Side-chain changes in a nanobody modelled against a bacterial carrier domain

A surface that mixes exposed aromatic rings with charged side chains poses a chemical problem: a binder must cover the rings without stranding the charges away from water. The site studied here, on a bacterial carrier domain-containing protein, was of this kind and lay mostly on helices. All structures and outcomes came from computational prediction, not measurement, and real binding may differ.

Target sequence: MPDSEIEPLLDFIRRRLLKQNGVRVDADTPLFERRLIDSINILYLIGYVEKALGRRLTDDEIVMSNFRSARVIATTFLRG

Starting nanobody (VHH, 119 residues): QVQLAETGGGLVQPGGARTLSCAASESIDSLFLMGWYRQAPGKPRELVAEITHEGGTRYGDSLKGRFTISRDNAANTVNLQMNNLAPEDTALYYCNAFRVLSGRNYDYWGQGTQVTVSS

Computed backbone of the complex, before any changes:
Amino acid sequence: MPDSEIEPLLDFIRRRLLKQNGVRVDADTPLFERRLIDSINILYLIGYVEKALGRRLTDDEIVMSNFRSARVIATTFLRG
Amino acid sequence: QVQLAETGGGLVQPGGARTLSCAASESIDSLFLMGWYRQAPGKPRELVAEITHEGGTRYGDSLKGRFTISRDNAANTVNLQMNNLAPEDTALYYCNAFRVLSGRNYDYWGQGTQVTVSS
């Protein structure tokens, strides 16, 4: 159930955000600790979530704890 | 279904310039990403440039600032300015659009436009 909702997000991260082949990312990979999230990558993640939701995120929603992994992003914003 | 139409390909001399244009059948504001990829014979398809609906840009590593992507909202196109072209830039150039919906992502591709840099 959560993994099927996470998979489109993981596909986006793997194909569009990661420049280095061989970096493994799964649902629980901490995105901050490997410099997988920088200022440009965060904007891509926010944009992805906003398009999936059909609305803009608020400043309170745009906090690093909400973006720390694909699972957190999906369960926080994309549950269905 | 989003349809993408590329124009601007053709034969160009080394050192020359070209602008590719990609027209979309829907507003480019409704698409999360648009961009250009290229594929030379015997090589994998590679990112050339992409641009978000809000104007953020990203470029392929091998291009070193020779190419610039931009949006033209009035024309509803995404354009690629290519400068200082070399034979290594010879490839079929594809427009790509990436749409995000909850639970599902969609990729759309144009038919491609050939850019050939004479040797």

Residues were numbered sequentially along each chain, not by an antibody scheme. Every change was made in the binder, and each variant was built on the running best and compared with it.

The first variant combined G56P in CDR2 with N96A in CDR3. G56 had no steady contact with the target, whereas N96 hydrogen-bonded to target R16. With both changes present, the binder's hold was predicted to loosen. The complex could not be modelled with confidence. Proline restricts the backbone and alanine cannot make the side-chain hydrogen bond, so either might have been responsible.

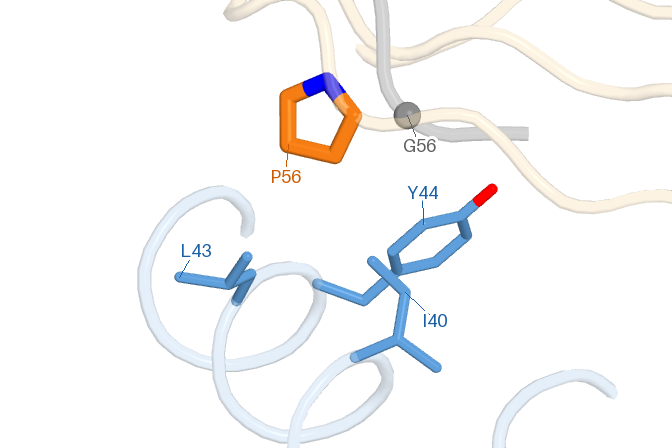
G56P is shown near target I40, L43 and Y44, with the old side chain in gray, the new one in orange and target residues in blue. The close-ups each come from a single predicted structure, whose polar contacts are dashed; some don't hold up in repeat predictions, and the text doesn't count them.

F98E altered a CDR3 ring that lay against target F12 and R16. According to the model, it likely diminished binding greatly. No reliable arrangement emerged. Although glutamate could in principle pair with arginine, this position probably needed a broad nonpolar face to cover F12 and the arginine's hydrocarbon stem.

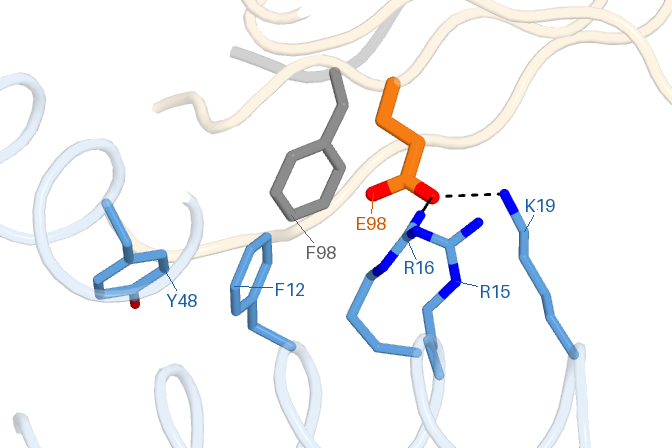
F98E is shown with target F12, R15, R16, K19 and Y48.

N105W replaced a CDR3 asparagine that hydrogen-bonded to the backbone of target P8 and to Y48, while also resting against that tyrosine. Introduced into this binder, it was a large predicted setback. The binder's placement became uncertain, perhaps because the bulky indole could not reproduce the small amide's hydrogen bonds.

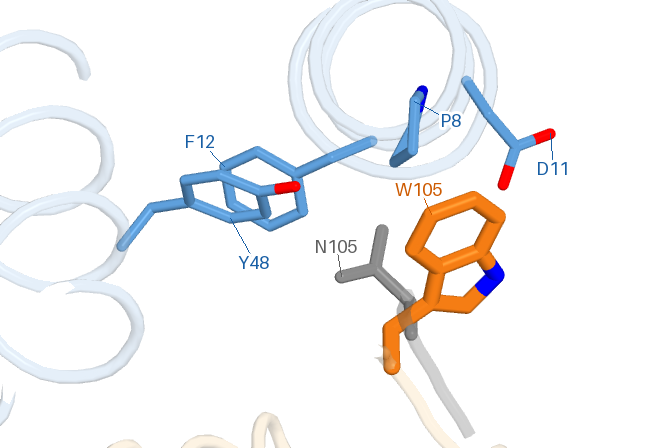
N105W is shown with target P8, D11, F12 and Y48, with the variant overlaid on the earlier design's pose.

L33I changed a CDR1 leucine that touched target Y44. In the model, this variant performed better than the running best and was carried forward. I33 reached target F12 as well as Y44, suggesting that branching nearer the backbone suited this aromatic patch. Elsewhere, binder R58 gained a hydrogen bond to target N41 and binder N105 to target D11, while nonpolar contacts of binder V100 with target K51 and of N105 with Y48 lapsed.

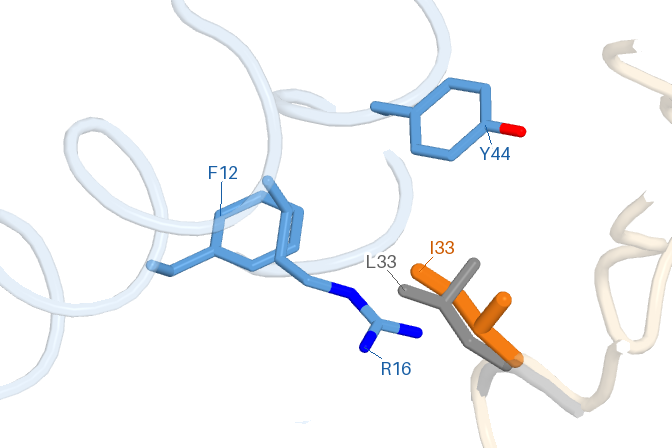
L33I is shown with target F12, R16 and Y44.

Next door, F32L replaced a ring that met target F12, Y44, G47, Y48 and K51. The variant was a stronger predicted binder and became the running best. Leucine kept these contacts except the one with Y44, and binder I33 now reached target R16, although the hydrogen bonds from binder R58 to target N41 and binder N105 to target Y48 disappeared. A smaller hydrophobe may have let the loop settle more comfortably against the helix.

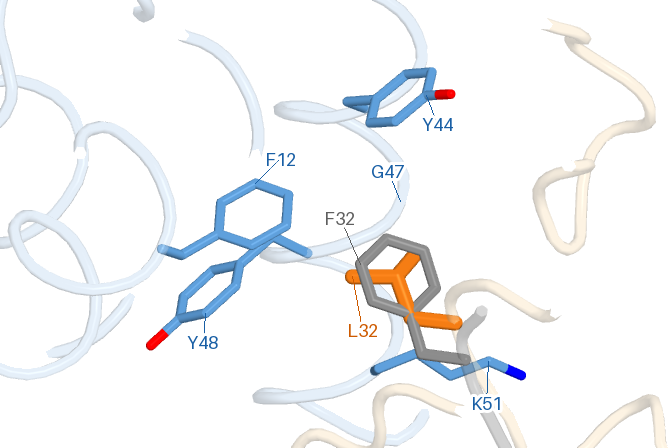
F32L is shown with target F12, Y44, G47, Y48 and K51.

E50W replaced the binder's E50, in CDR2, which formed a salt bridge with target R16 and both touched and hydrogen-bonded to target Y44. With tryptophan there, the hold was expected to loosen sharply. The model found no dependable complex, plausibly because a large neutral ring had displaced a charge partner of R16.

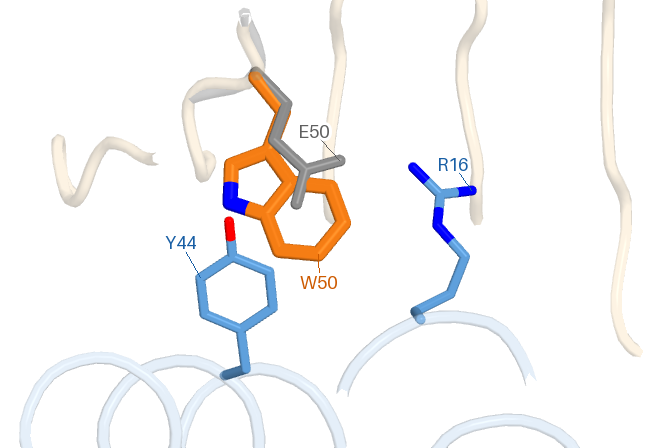
E50W is shown with target R16 and Y44, with the variant overlaid on the earlier design's pose.

E54D shortened a CDR2 acid that sat near the like charge of the target's E50. From what the model indicated, it likely had little effect on binding, and it was not kept. D54 formed a salt bridge with target R56 but stayed close to target E50. The starting design had shown the same bridge with glutamate, so the two acids appeared interchangeable.

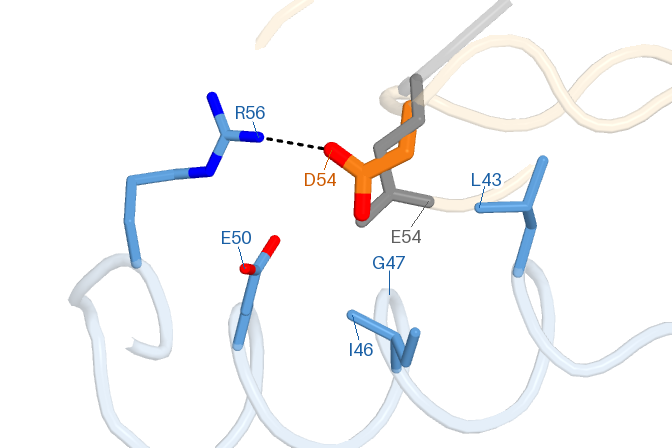
E54D is shown with target L43, I46, G47, E50 and R56.

N96I exchanged the asparagine that hydrogen-bonded to target R16 for a hydrophobe. In this binder it was a large setback for predicted binding. Isoleucine only grazed R16, binder D107 lost its salt bridge to that arginine, and binder E50 lost nonpolar contact with target Y44. New contacts of binder H53 with target G47 and binder R58 with Y44 did not compensate. A nonpolar group probably left the arginine's charged end poorly satisfied.

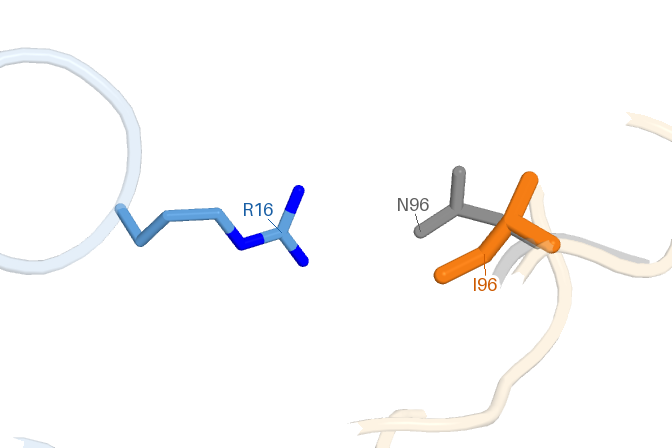
N96I is shown with target R16.

G56L and R58V were made together in CDR2, where G56 had only brushed target L43 and R58 hydrogen-bonded to the backbone of target R16. The variant was computed to perform on par with the running best and was set aside. L56 covered target I40, L43 and Y44, and V58 met Y44. Binder N105 regained its hydrogen bond to target Y48, while binder I33 left R16. Added nonpolar contact may have offset the loss of the R58 hydrogen bond, but the changes were not tested separately.

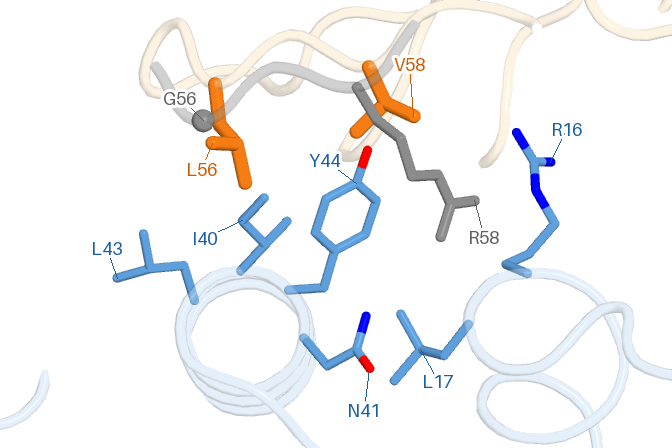
R58V and G56L are shown with target R16, L17, I40, N41, L43 and Y44.

T52D put an acid in place of a CDR2 threonine resting on target Y44. The result was predicted to be a much weaker binder. D52 still touched Y44, and binder R58 gained a hydrogen bond to target N41, so the contacts alone did not explain the decline. Shielding a carboxylate from water beside an aromatic ring may have been costly.

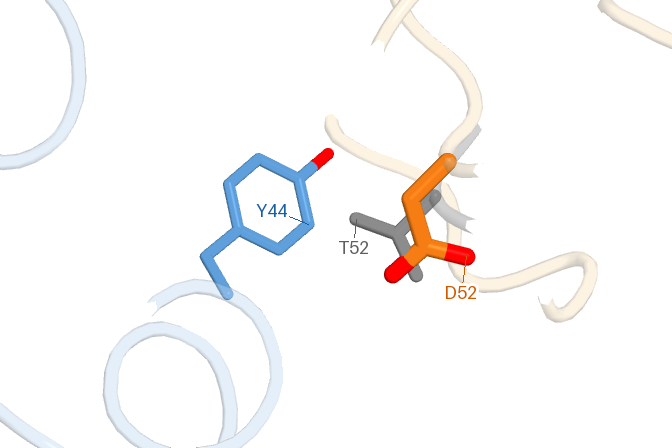
T52D is shown with target Y44.

N96H offered a different polar group in place of the asparagine bonded to target R16. With histidine present, the modelled hold loosened. H96 made only glancing contact with R16, although binder N105 recovered its hydrogen bond to target Y48. Polarity alone seemed insufficient, and the position probably needed an acceptor well placed to meet the arginine.

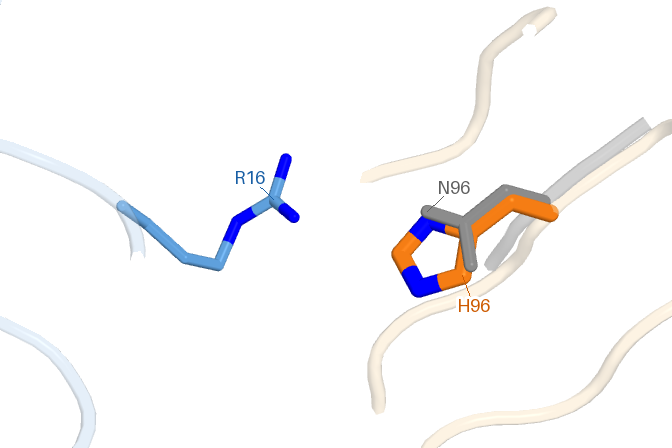
N96H is shown with target R16.

D107Q neutralized a CDR3 aspartate that formed salt bridges with target R15 and R16. The model indicated that this likely reduced binding substantially. Glutamine retained only a hydrogen bond to R16, suggesting that a neutral amide could not replace a negative charge beside these adjacent arginines.

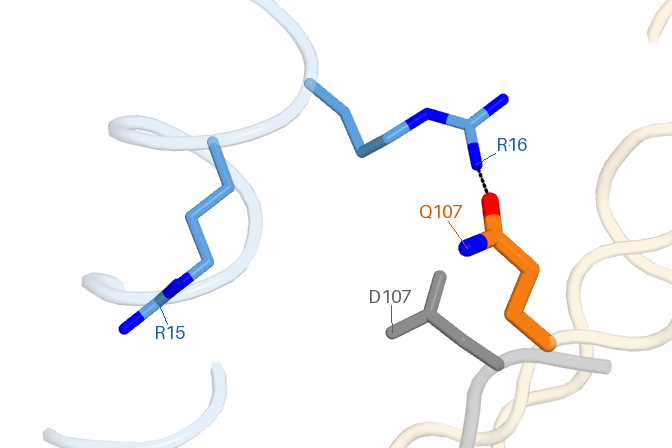
D107Q is shown with target R15 and R16.

G56I added a side chain where glycine had scarcely reached target L43. It was a predicted improvement for binding and was retained. I56 lay against target L43 and Y44. Binder R58 also gained a hydrogen bond to target N41, and target Y48 gained a contact with binder F98 and a hydrogen bond with binder N105. Covering exposed nonpolar surface probably helped. Leucine had covered it too, but alongside R58V, so the isomers could not be compared directly.

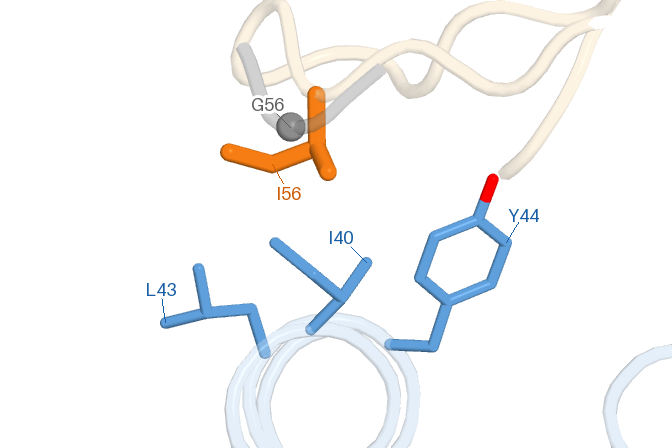
G56I is shown with target I40, L43 and Y44.

D29Y changed a CDR1 residue linked to target K51 by a backbone hydrogen bond. In the prediction, the variant performed worse than the running best. That bond survived and the ring found no partner, while binder I56 lost contact with target Y44. The contacts offered no clear cause for so distant a shift, though the loop's shape may have been disturbed.

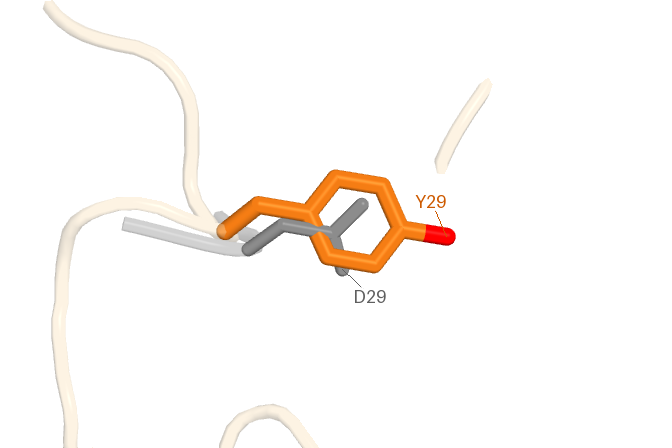
D29Y is shown, with no target residue close enough to be drawn.

E50Y again replaced the binder glutamate that engaged target R16 and Y44. This variant was expected to be a far weaker binder than the running best. As with tryptophan, the complex was poorly defined. A hydroxyl apparently could not make up for the lost charge, although both substitutions also added bulk.

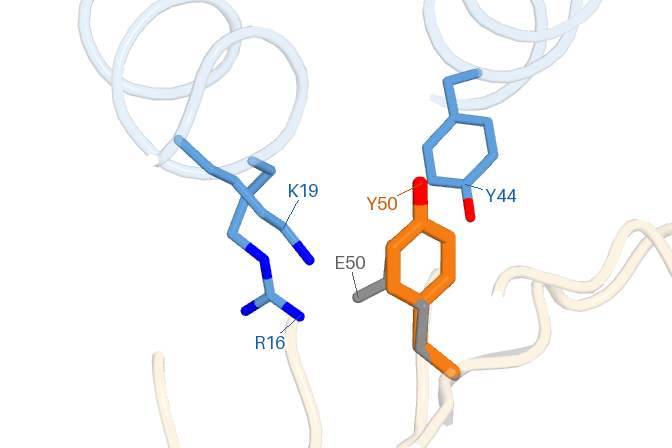
E50Y is shown with target R16, K19 and Y44, with the variant overlaid on the earlier design's pose.

T52W greatly enlarged the threonine beside target Y44. With it, the hold was predicted to stay about the same, and the change was not kept. W52 reached target F12, L17 and Y44, and binder H53 gained a hydrogen bond to target K51. However, binder I33 and E50 lost their interactions with Y44, so the indole seemed to trade old contacts for new. The position apparently tolerated bulk better than negative charge.

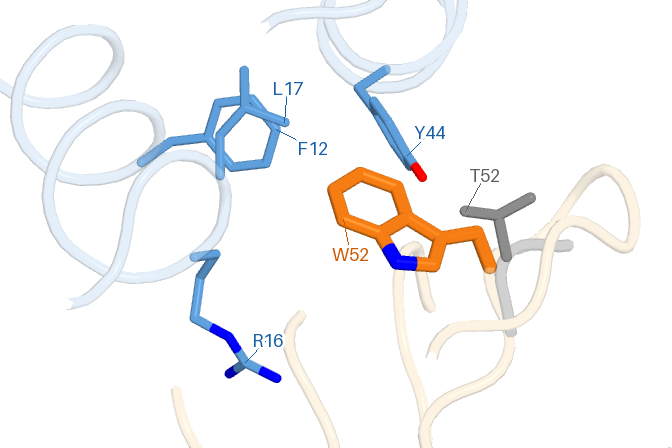
T52W is shown with target F12, R16, L17 and Y44.

N105V replaced an asparagine that by then touched target P8 and hydrogen-bonded to its backbone, to D11 and to Y48. Judging by the model, it likely weakened binding greatly. Valine touched P8 and Y48 but made none of those bonds. Binder I33 shifted from target R16 to F12, binder I56 left target Y44, and binder F98 left Y48. Since a small side chain fared badly, as tryptophan had, lost hydrogen bonding was a likelier common cause than size.

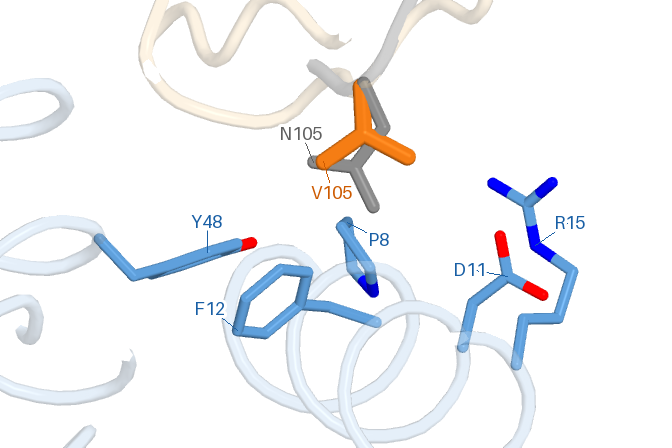
N105V is shown with target P8, D11, F12, R15 and Y48.

D29E and N105K were combined, changing the residue whose backbone bonded to target K51 and the asparagine bonded to target P8, D11 and Y48. Together they were a large predicted setback. The model could not settle on a binding arrangement. Lysine may have been unable to mimic the amide, consistent with the other replacements at 105, but D29E could also have contributed.

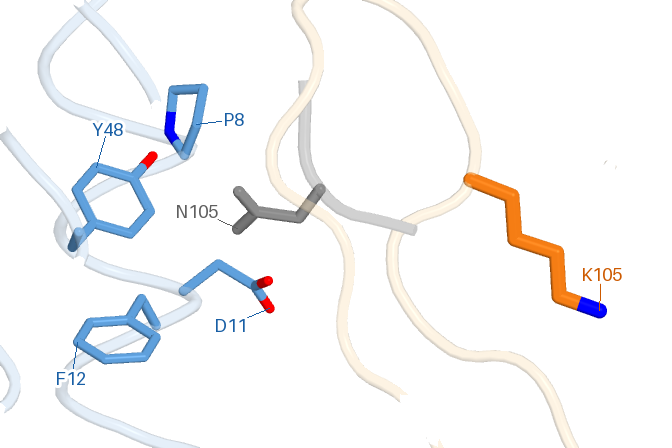
N105K is shown with target P8, D11, F12 and Y48, with the variant overlaid on the earlier design's pose.

H53Y was paired with N96E. H53, in CDR2, had rested against target K51, and N96 had hydrogen-bonded to target R16. The variant was computed to outperform the running best, and both changes were kept. Y53 touched target G47 and K51 and hydrogen-bonded to the target's E50. E96 formed a salt bridge with R16, while binder D107 lost its own and remained paired with target R15. The tyrosine's longer reach and the extra acid were both plausible benefits, but neither was isolated.

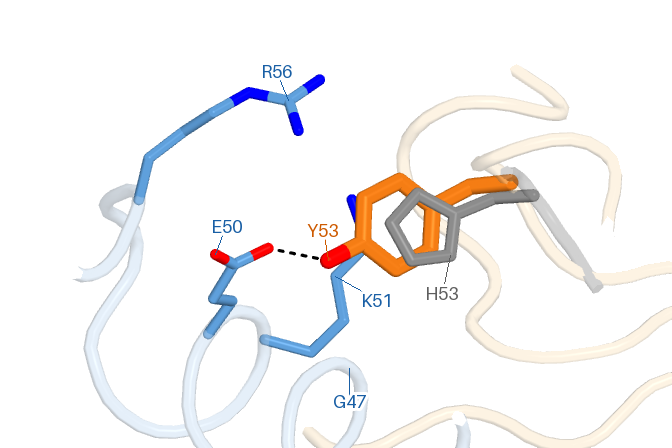
H53Y is shown with target G47, E50, K51 and R56.

The best design overall thus carried F32L, L33I, H53Y, G56I and N96E. It was predicted to bind far better than the starting nanobody, with a confidently modelled interface.

Final sequence: QVQLAETGGGLVQPGGARTLSCAASESIDSLLIMGWYRQAPGKPRELVAEITYEGITRYGDSLKGRFTISRDNAANTVNLQMNNLAPEDTALYYCEAFRVLSGRNYDYWGQGTQVTVSS

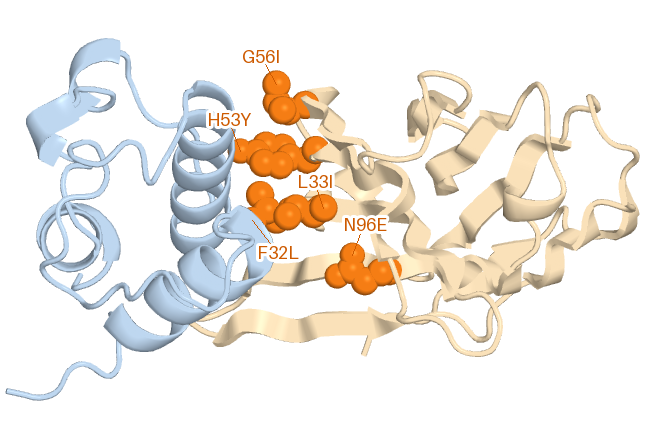
The whole final complex is shown with the target in pale blue, the binder in pale orange and side chains that differ from the start as orange spheres.

Overall, the predictions favored acids facing the target's R15 and R16: glutamate at binder position 50, aspartate at 107, and at 96 an acceptor, either asparagine or, together with Y53, glutamate. Across target F12, L43, Y44 and Y48, they favored well-fitted hydrophobes, namely leucine at binder position 32, isoleucine at 33 and 56, and phenylalanine at 98. Asparagine was preferred at 105, where it bonded to target P8, D11 and Y48. Position 54 accepted either acid, and 52 accepted threonine or tryptophan. The predictions argued against aromatic rings at 50, isoleucine or histidine at 96, acids at 52 or 98, tyrosine at 29, and giving up the charge at 107 or the amide at 105.